# Designing a minibinder for a DUF218 domain-containing protein

The target is a DUF218 domain-containing protein from Myxococcota.

Target sequence: MFGWVTGCAHTMNLPPPSEAEAIVVLGNRPPVDESGQVRPELRARVEAGVQAYRRGLAPLMVMTGGPAPSGHVEAEVMKALAVELGVPASAIRVEGRSRDTIENARFTVELLCDGRPEPCRPSVIVVSTRHHLERAQRLFECAGAHVQLVPSALEVTGAHRMREGFVRLYYGFVDSCERARTAHSPEPTP

Starting binder: MLPFRPTDDPDFVRLLEPMVRAFAEAGDAEGEARARALLNGEAPDPEETMRRLWPKFRDFLAQ

All structures and binding outcomes here are computed predictions, not measurements.

## Leu2Pro

Binder Leu2, in the N-terminal loop, rests against target Pro40, Glu41 and Leu154. With proline here, the design is more likely to bind, by the model. Pro2 lies against target Arg39 and Pro40, while binder Met1 picks up target Leu154 and binder Arg51 reaches target Met162. Proline's ring may help by stiffening the loop. The mutation is carried forward.

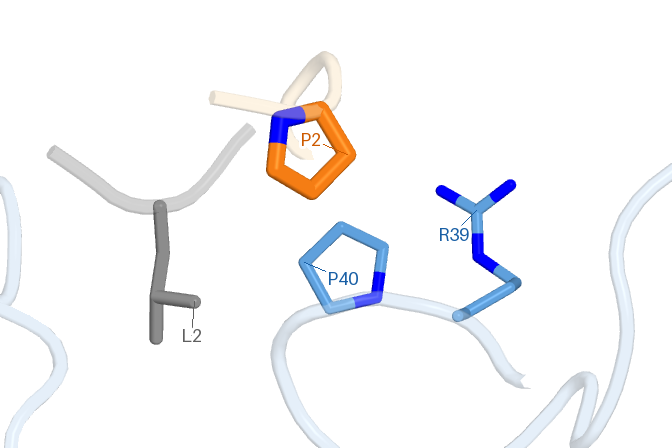
Leu2Pro beside target Arg39 and Pro40, with the old binder laid onto the new pose; in close-ups the old side chain is gray, the new one orange and target residues blue. Here and below, any dashes link polar atoms that lie close in one sampled model; the description keeps to bonds found in a majority of the models.

## Phe12Met

In helix 1, binder Phe12 contacts target Arg163, Phe166 and Val167. Methionine is predicted to be very harmful. The variant has no reliable pose, which suggests that a flexible chain cannot replace the broad, rigid ring on this patch. Phe12 stays.

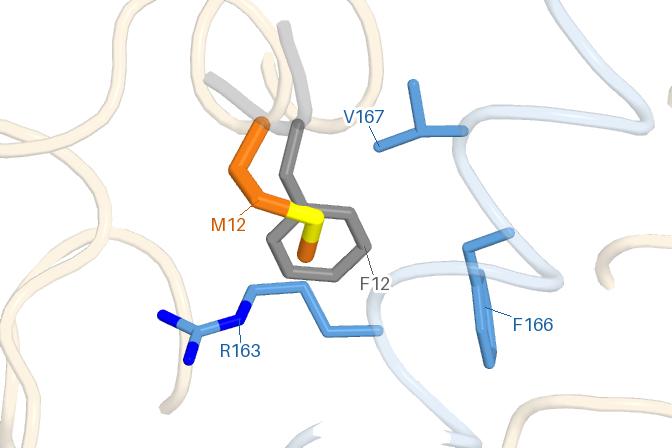
Phe12Met with target Arg163, Phe166 and Val167.

## Asp9Asn

Just before helix 1, binder Asp9 forms a salt bridge with target Arg135, leans on Arg163 and lies near the like-charged Glu164. The asparagine variant is far inferior by the score and is set aside. It cannot be placed with confidence. Asparagine keeps the shape but removes the charge, so the salt bridge probably matters.

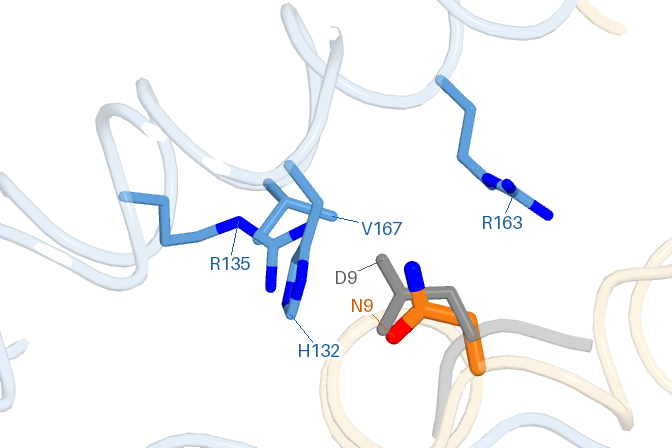
Asp9Asn laid onto the earlier design's pose, with target His132, Arg135, Arg163 and Val167.

## Pro10Ala

Binder Pro10 opens helix 1, touching target Arg29, Arg99 and Asp100. Alanine is predicted to be helpful and joins Pro2 in the best design so far. Ala10 touches only Arg29, but binder Asp8 recovers a backbone hydrogen bond to target Asn28. Removing the ring may let the neighboring loop settle more comfortably.

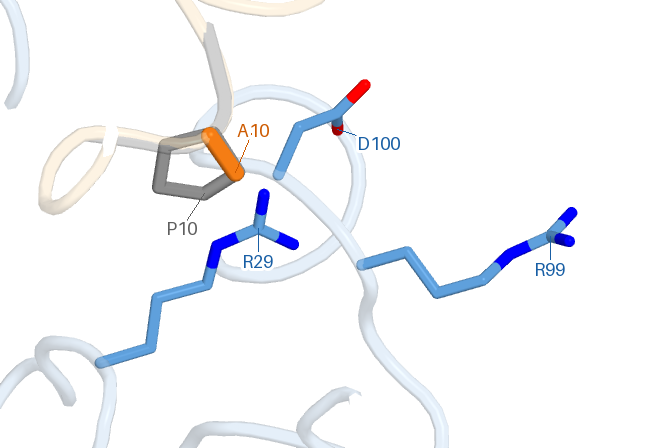
Pro10Ala with target Arg29, Arg99 and Asp100.

## Leu15Phe

Binder Leu15, in helix 1, sits against target Phe166, Val167 and Tyr170. Phenylalanine makes the design much less likely to bind, by the model, and is not kept. The ring meets Phe166 and Tyr170 but misses Val167, and binder Ala10 loses target Arg29. The larger side chain probably keeps the helix from seating properly.

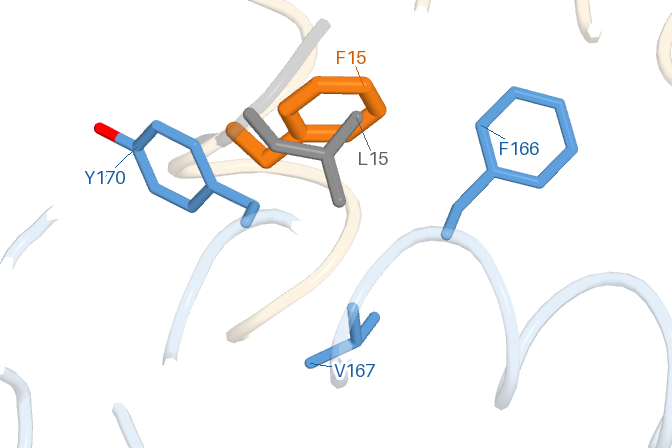
Leu15Phe with target Phe166, Val167 and Tyr170.

## Asp9Glu

Glutamate replaces binder Asp9, the salt-bridge partner of target Arg135, keeping the charge and adding one carbon. The mutation is predicted to be very harmful, so Asp9 remains. No dependable pose emerges. Charge alone seems insufficient: the extra length may misplace the carboxylate between target Arg135 and Glu164.

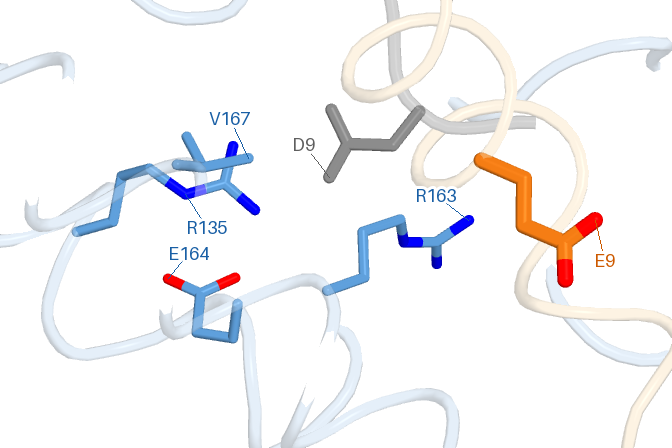
Asp9Glu laid onto the earlier design's pose, with target Arg135, Arg163, Glu164 and Val167.

## Phe12Met alongside Ala10

Binder Phe12, which covers target Arg163, Phe166 and Val167, now becomes methionine in the design carrying Ala10. By the score, this variant is far inferior, and it is dropped. Met12 reaches all three residues, but binder Ala10 loses target Arg29 and binder Met50 loses target Ala159. The ring may brace the surrounding interface in a way methionine cannot.

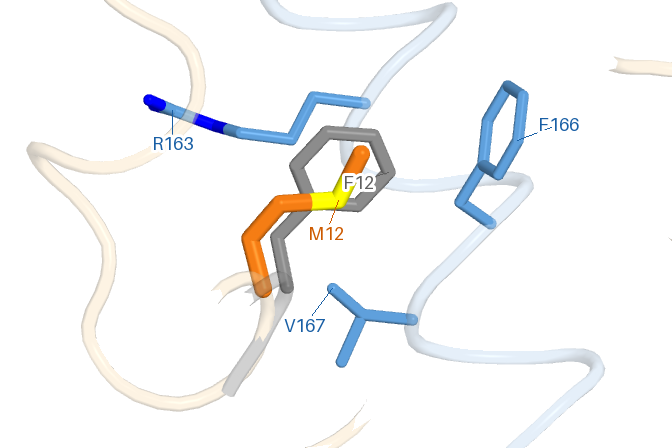
Phe12Met with target Arg163, Phe166 and Val167.

## Phe57Arg

From helix 3, binder Phe57 contacts target Phe166, Leu169 and Tyr170. Arginine is predicted to be harmful and is not adopted. Arg57 retains only Leu169. Binder Met19 and Phe60 gain contact with target Phe166, while binder Leu15 loses target Val167. A charged, flexible chain is probably a poor cover for this hydrophobic surface.

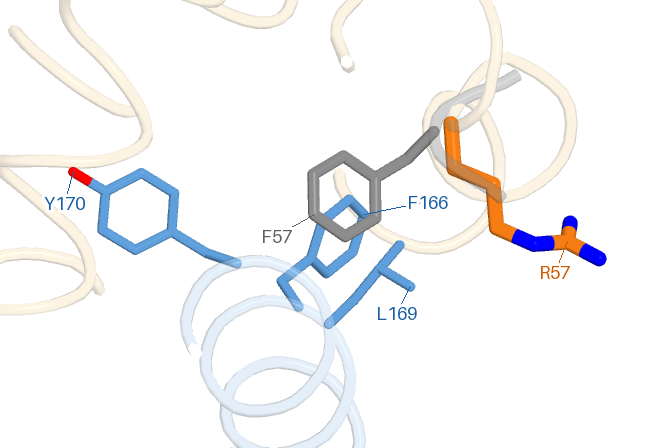
Phe57Arg with target Phe166, Leu169 and Tyr170.

## Asp9Gln

Binder Asp9, set against target Arg135 and Arg163, becomes glutamine. The model rates this variant much less likely to bind than the best design so far, which stands. Its placement is uncertain. Glutamine is both neutral and longer, so it presumably combines the drawbacks of asparagine and glutamate.

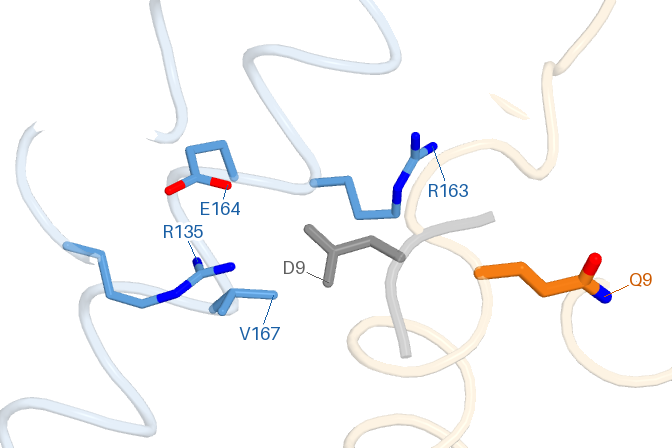
Asp9Gln with target Arg135, Arg163, Glu164 and Val167.

## Asp9Val

Valine puts a branched hydrocarbon where binder Asp9 pairs with target Arg135. The result is far inferior by the score and is discarded. The model finds no convincing pose. Taken together, the four substitutions suggest that this site needs both a negative charge and a short reach.

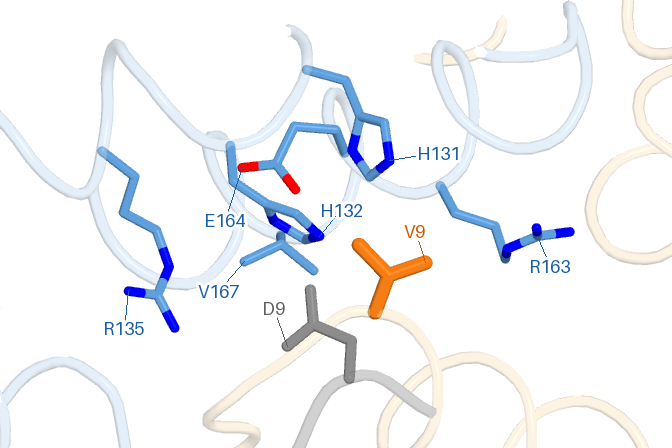
Asp9Val laid onto the earlier design's pose, with target His131, His132, Arg135, Arg163, Glu164 and Val167.

## Leu53Ile

Binder Leu53, in helix 3, touches target Phe166. Its isomer isoleucine is predicted to be very harmful, and leucine is retained. Ile53 makes no consistent target contact, and the pose shifts. Binder Phe4 loses target Ala159 and His160, and binder Arg5 loses its backbone hydrogen bond to target Arg163.

New contacts form between binder Asp8 and target Pro30, and between binder Pro18 and target Tyr170, along with a salt bridge from binder Asp9 to target Arg163. These evidently do not compensate. Branching nearer the backbone may disturb how helix 3 packs.

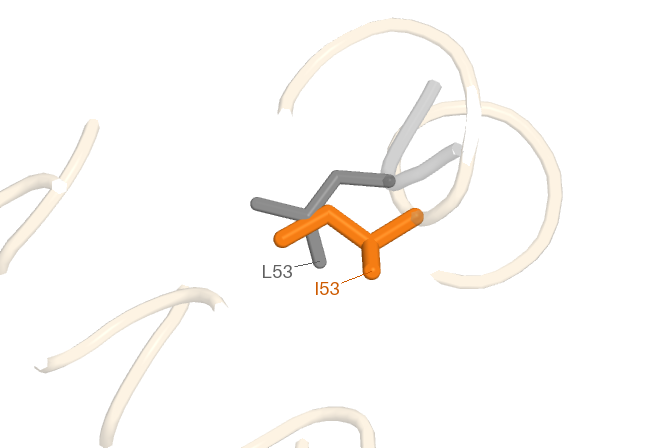
Leu53Ile, with the old binder laid onto the new pose and no target residue near enough to draw.

## Asp11Arg

In helix 1, binder Asp11 hydrogen-bonds to target Thr101, through both backbone and side chain, and to Tyr171. It also forms a salt bridge with target Arg135, touches Val167 and lies near the like-charged Asp100. With arginine, the design is much less likely to bind, by the model, so Asp11 stays. No trustworthy pose is found. A long, positive side chain would likely break this network and repel Arg135.

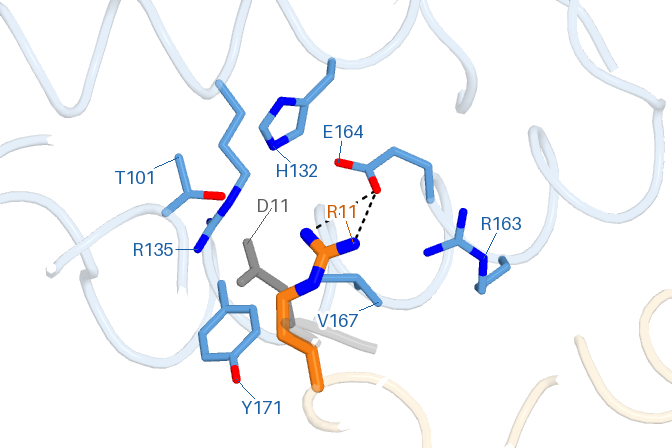
Asp11Arg with target Thr101, His132, Arg135, Arg163, Glu164, Val167 and Tyr171.

## Arg5Lys

Binder Arg5, in the N-terminal loop, makes a backbone hydrogen bond to target Arg163 and sits near the positive Arg39. By the score, the lysine variant is far inferior, and it goes no further. Lys5 keeps the hydrogen bond and no longer has its charge close to Arg39. These contacts do not explain the decline.

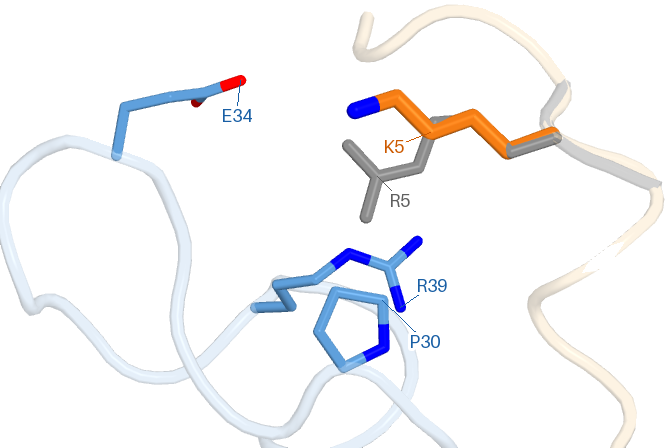
Arg5Lys with target Pro30, Glu34 and Arg39.

## Arg14His

Binder Arg14, in helix 1, forms a salt bridge with target Asp100 but also lies near target Arg99 and Arg179. Histidine is predicted to be helpful and enters the best design so far, alongside Pro2 and Ala10. His14 rests on Arg99 and Asp100 and hydrogen-bonds to the latter, while binder Pro2 gains target Leu154. Being mostly neutral, histidine probably relieves repulsion while keeping a polar link.

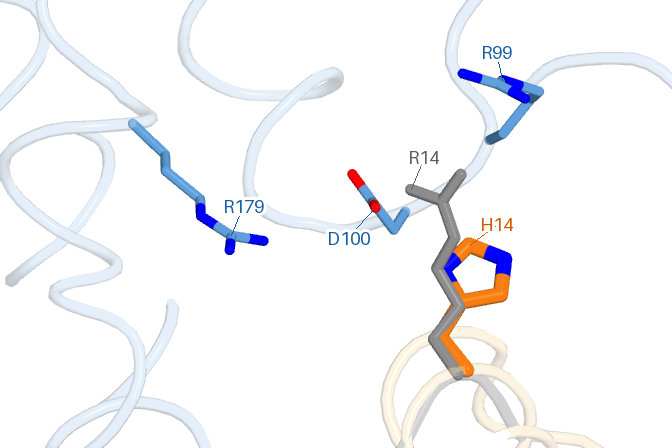
Arg14His with target Arg99, Asp100 and Arg179.

## Leu15Phe alongside His14

With His14 next door, phenylalanine replaces binder Leu15, which contacts target Phe166, Val167 and Tyr170. The model finds this variant much less likely to bind, and Leu15 is kept. This time there is no reliable pose. In both backgrounds, the site appears to suit leucine's smaller, branched shape.

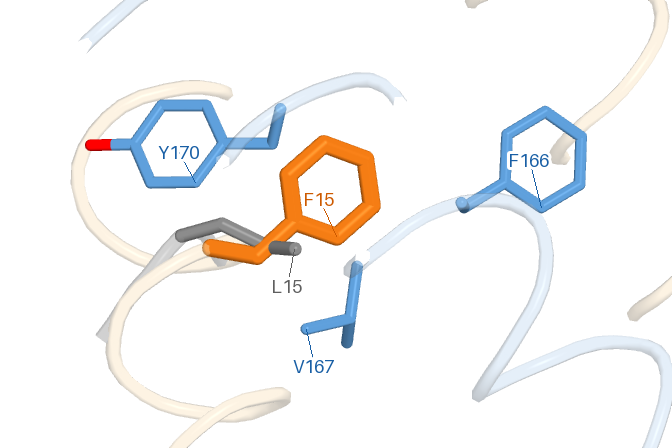
Leu15Phe with target Phe166, Val167 and Tyr170.

## Pro3Glu

Binder Pro3, in the N-terminal loop, has no lasting contact with the target. Glutamate is predicted to be harmless but brings no clear gain, so it is not carried forward. Glu3 only grazes target Arg39, probably too loosely for their opposite charges to matter.

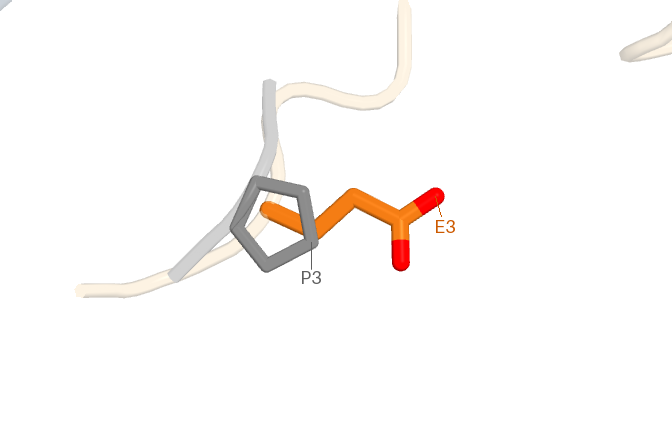
Pro3Glu, with no target residue close enough to be shown.

## Pro18Ala

Binder Pro18, within helix 1, just brushes target Tyr170. The alanine variant is inferior by the score, and proline stays. Ala18 sits more firmly on Tyr170, binder Trp54 also gains that residue, and binder Arg58 reaches target Phe173. However, binder Pro2 loses target Pro40 and Leu154, and binder Phe4 loses target Ala159. Proline may shape the helix so that both ends of the interface fit at once.

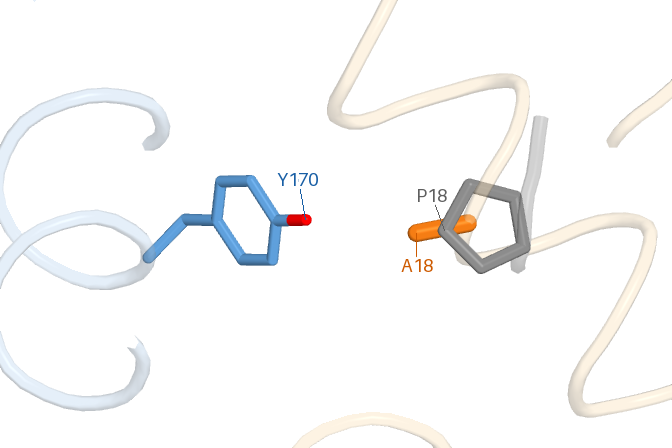
Pro18Ala with target Tyr170.

## The final design and what the target favors

The best design overall carries Leu2Pro, Pro10Ala and Arg14His. It is far superior to the starting binder by the score, and its interface is predicted with confidence.

Final binder: MPPFRPTDDADFVHLLEPMVRAFAEAGDAEGEARARALLNGEAPDPEETMRRLWPKFRDFLAQ

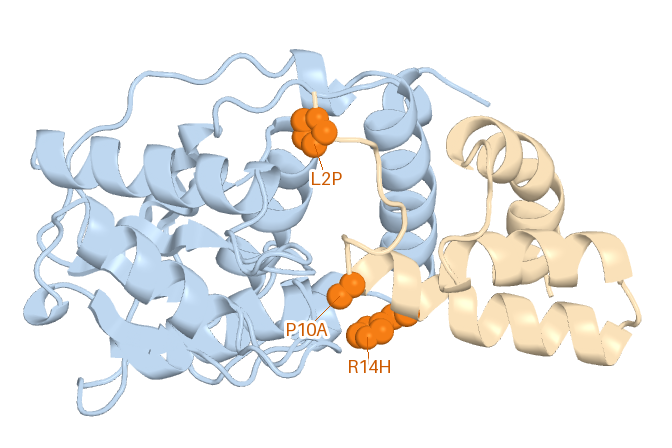
The final complex, with the target in pale blue, the binder in pale orange and side chains that differ from the start as orange spheres.

The predictions favor short, acidic side chains at binder positions 9 and 11. Both aspartates pair with target Arg135, and Asp11 also bonds to target Thr101 and Tyr171. Neutral or longer residues are disfavored at 9, as is arginine at 11.

The target's hydrophobic surface around Phe166, Val167, Leu169 and Tyr170 favors closely fitted partners: phenylalanine at binder positions 12 and 57, and leucine at 15 and 53. Binder Met50, Trp54 and Leu61 extend this cover, though they were not varied. The predictions discourage adding charge here, and even hydrophobic swaps that alter shape.

Around these anchors, the model prefers proline at binder position 2, a small alanine at 10, and a mostly neutral histidine at 14, near the target's arginines. It also favors keeping binder Arg5 and Pro18, while position 3 tolerates glutamate.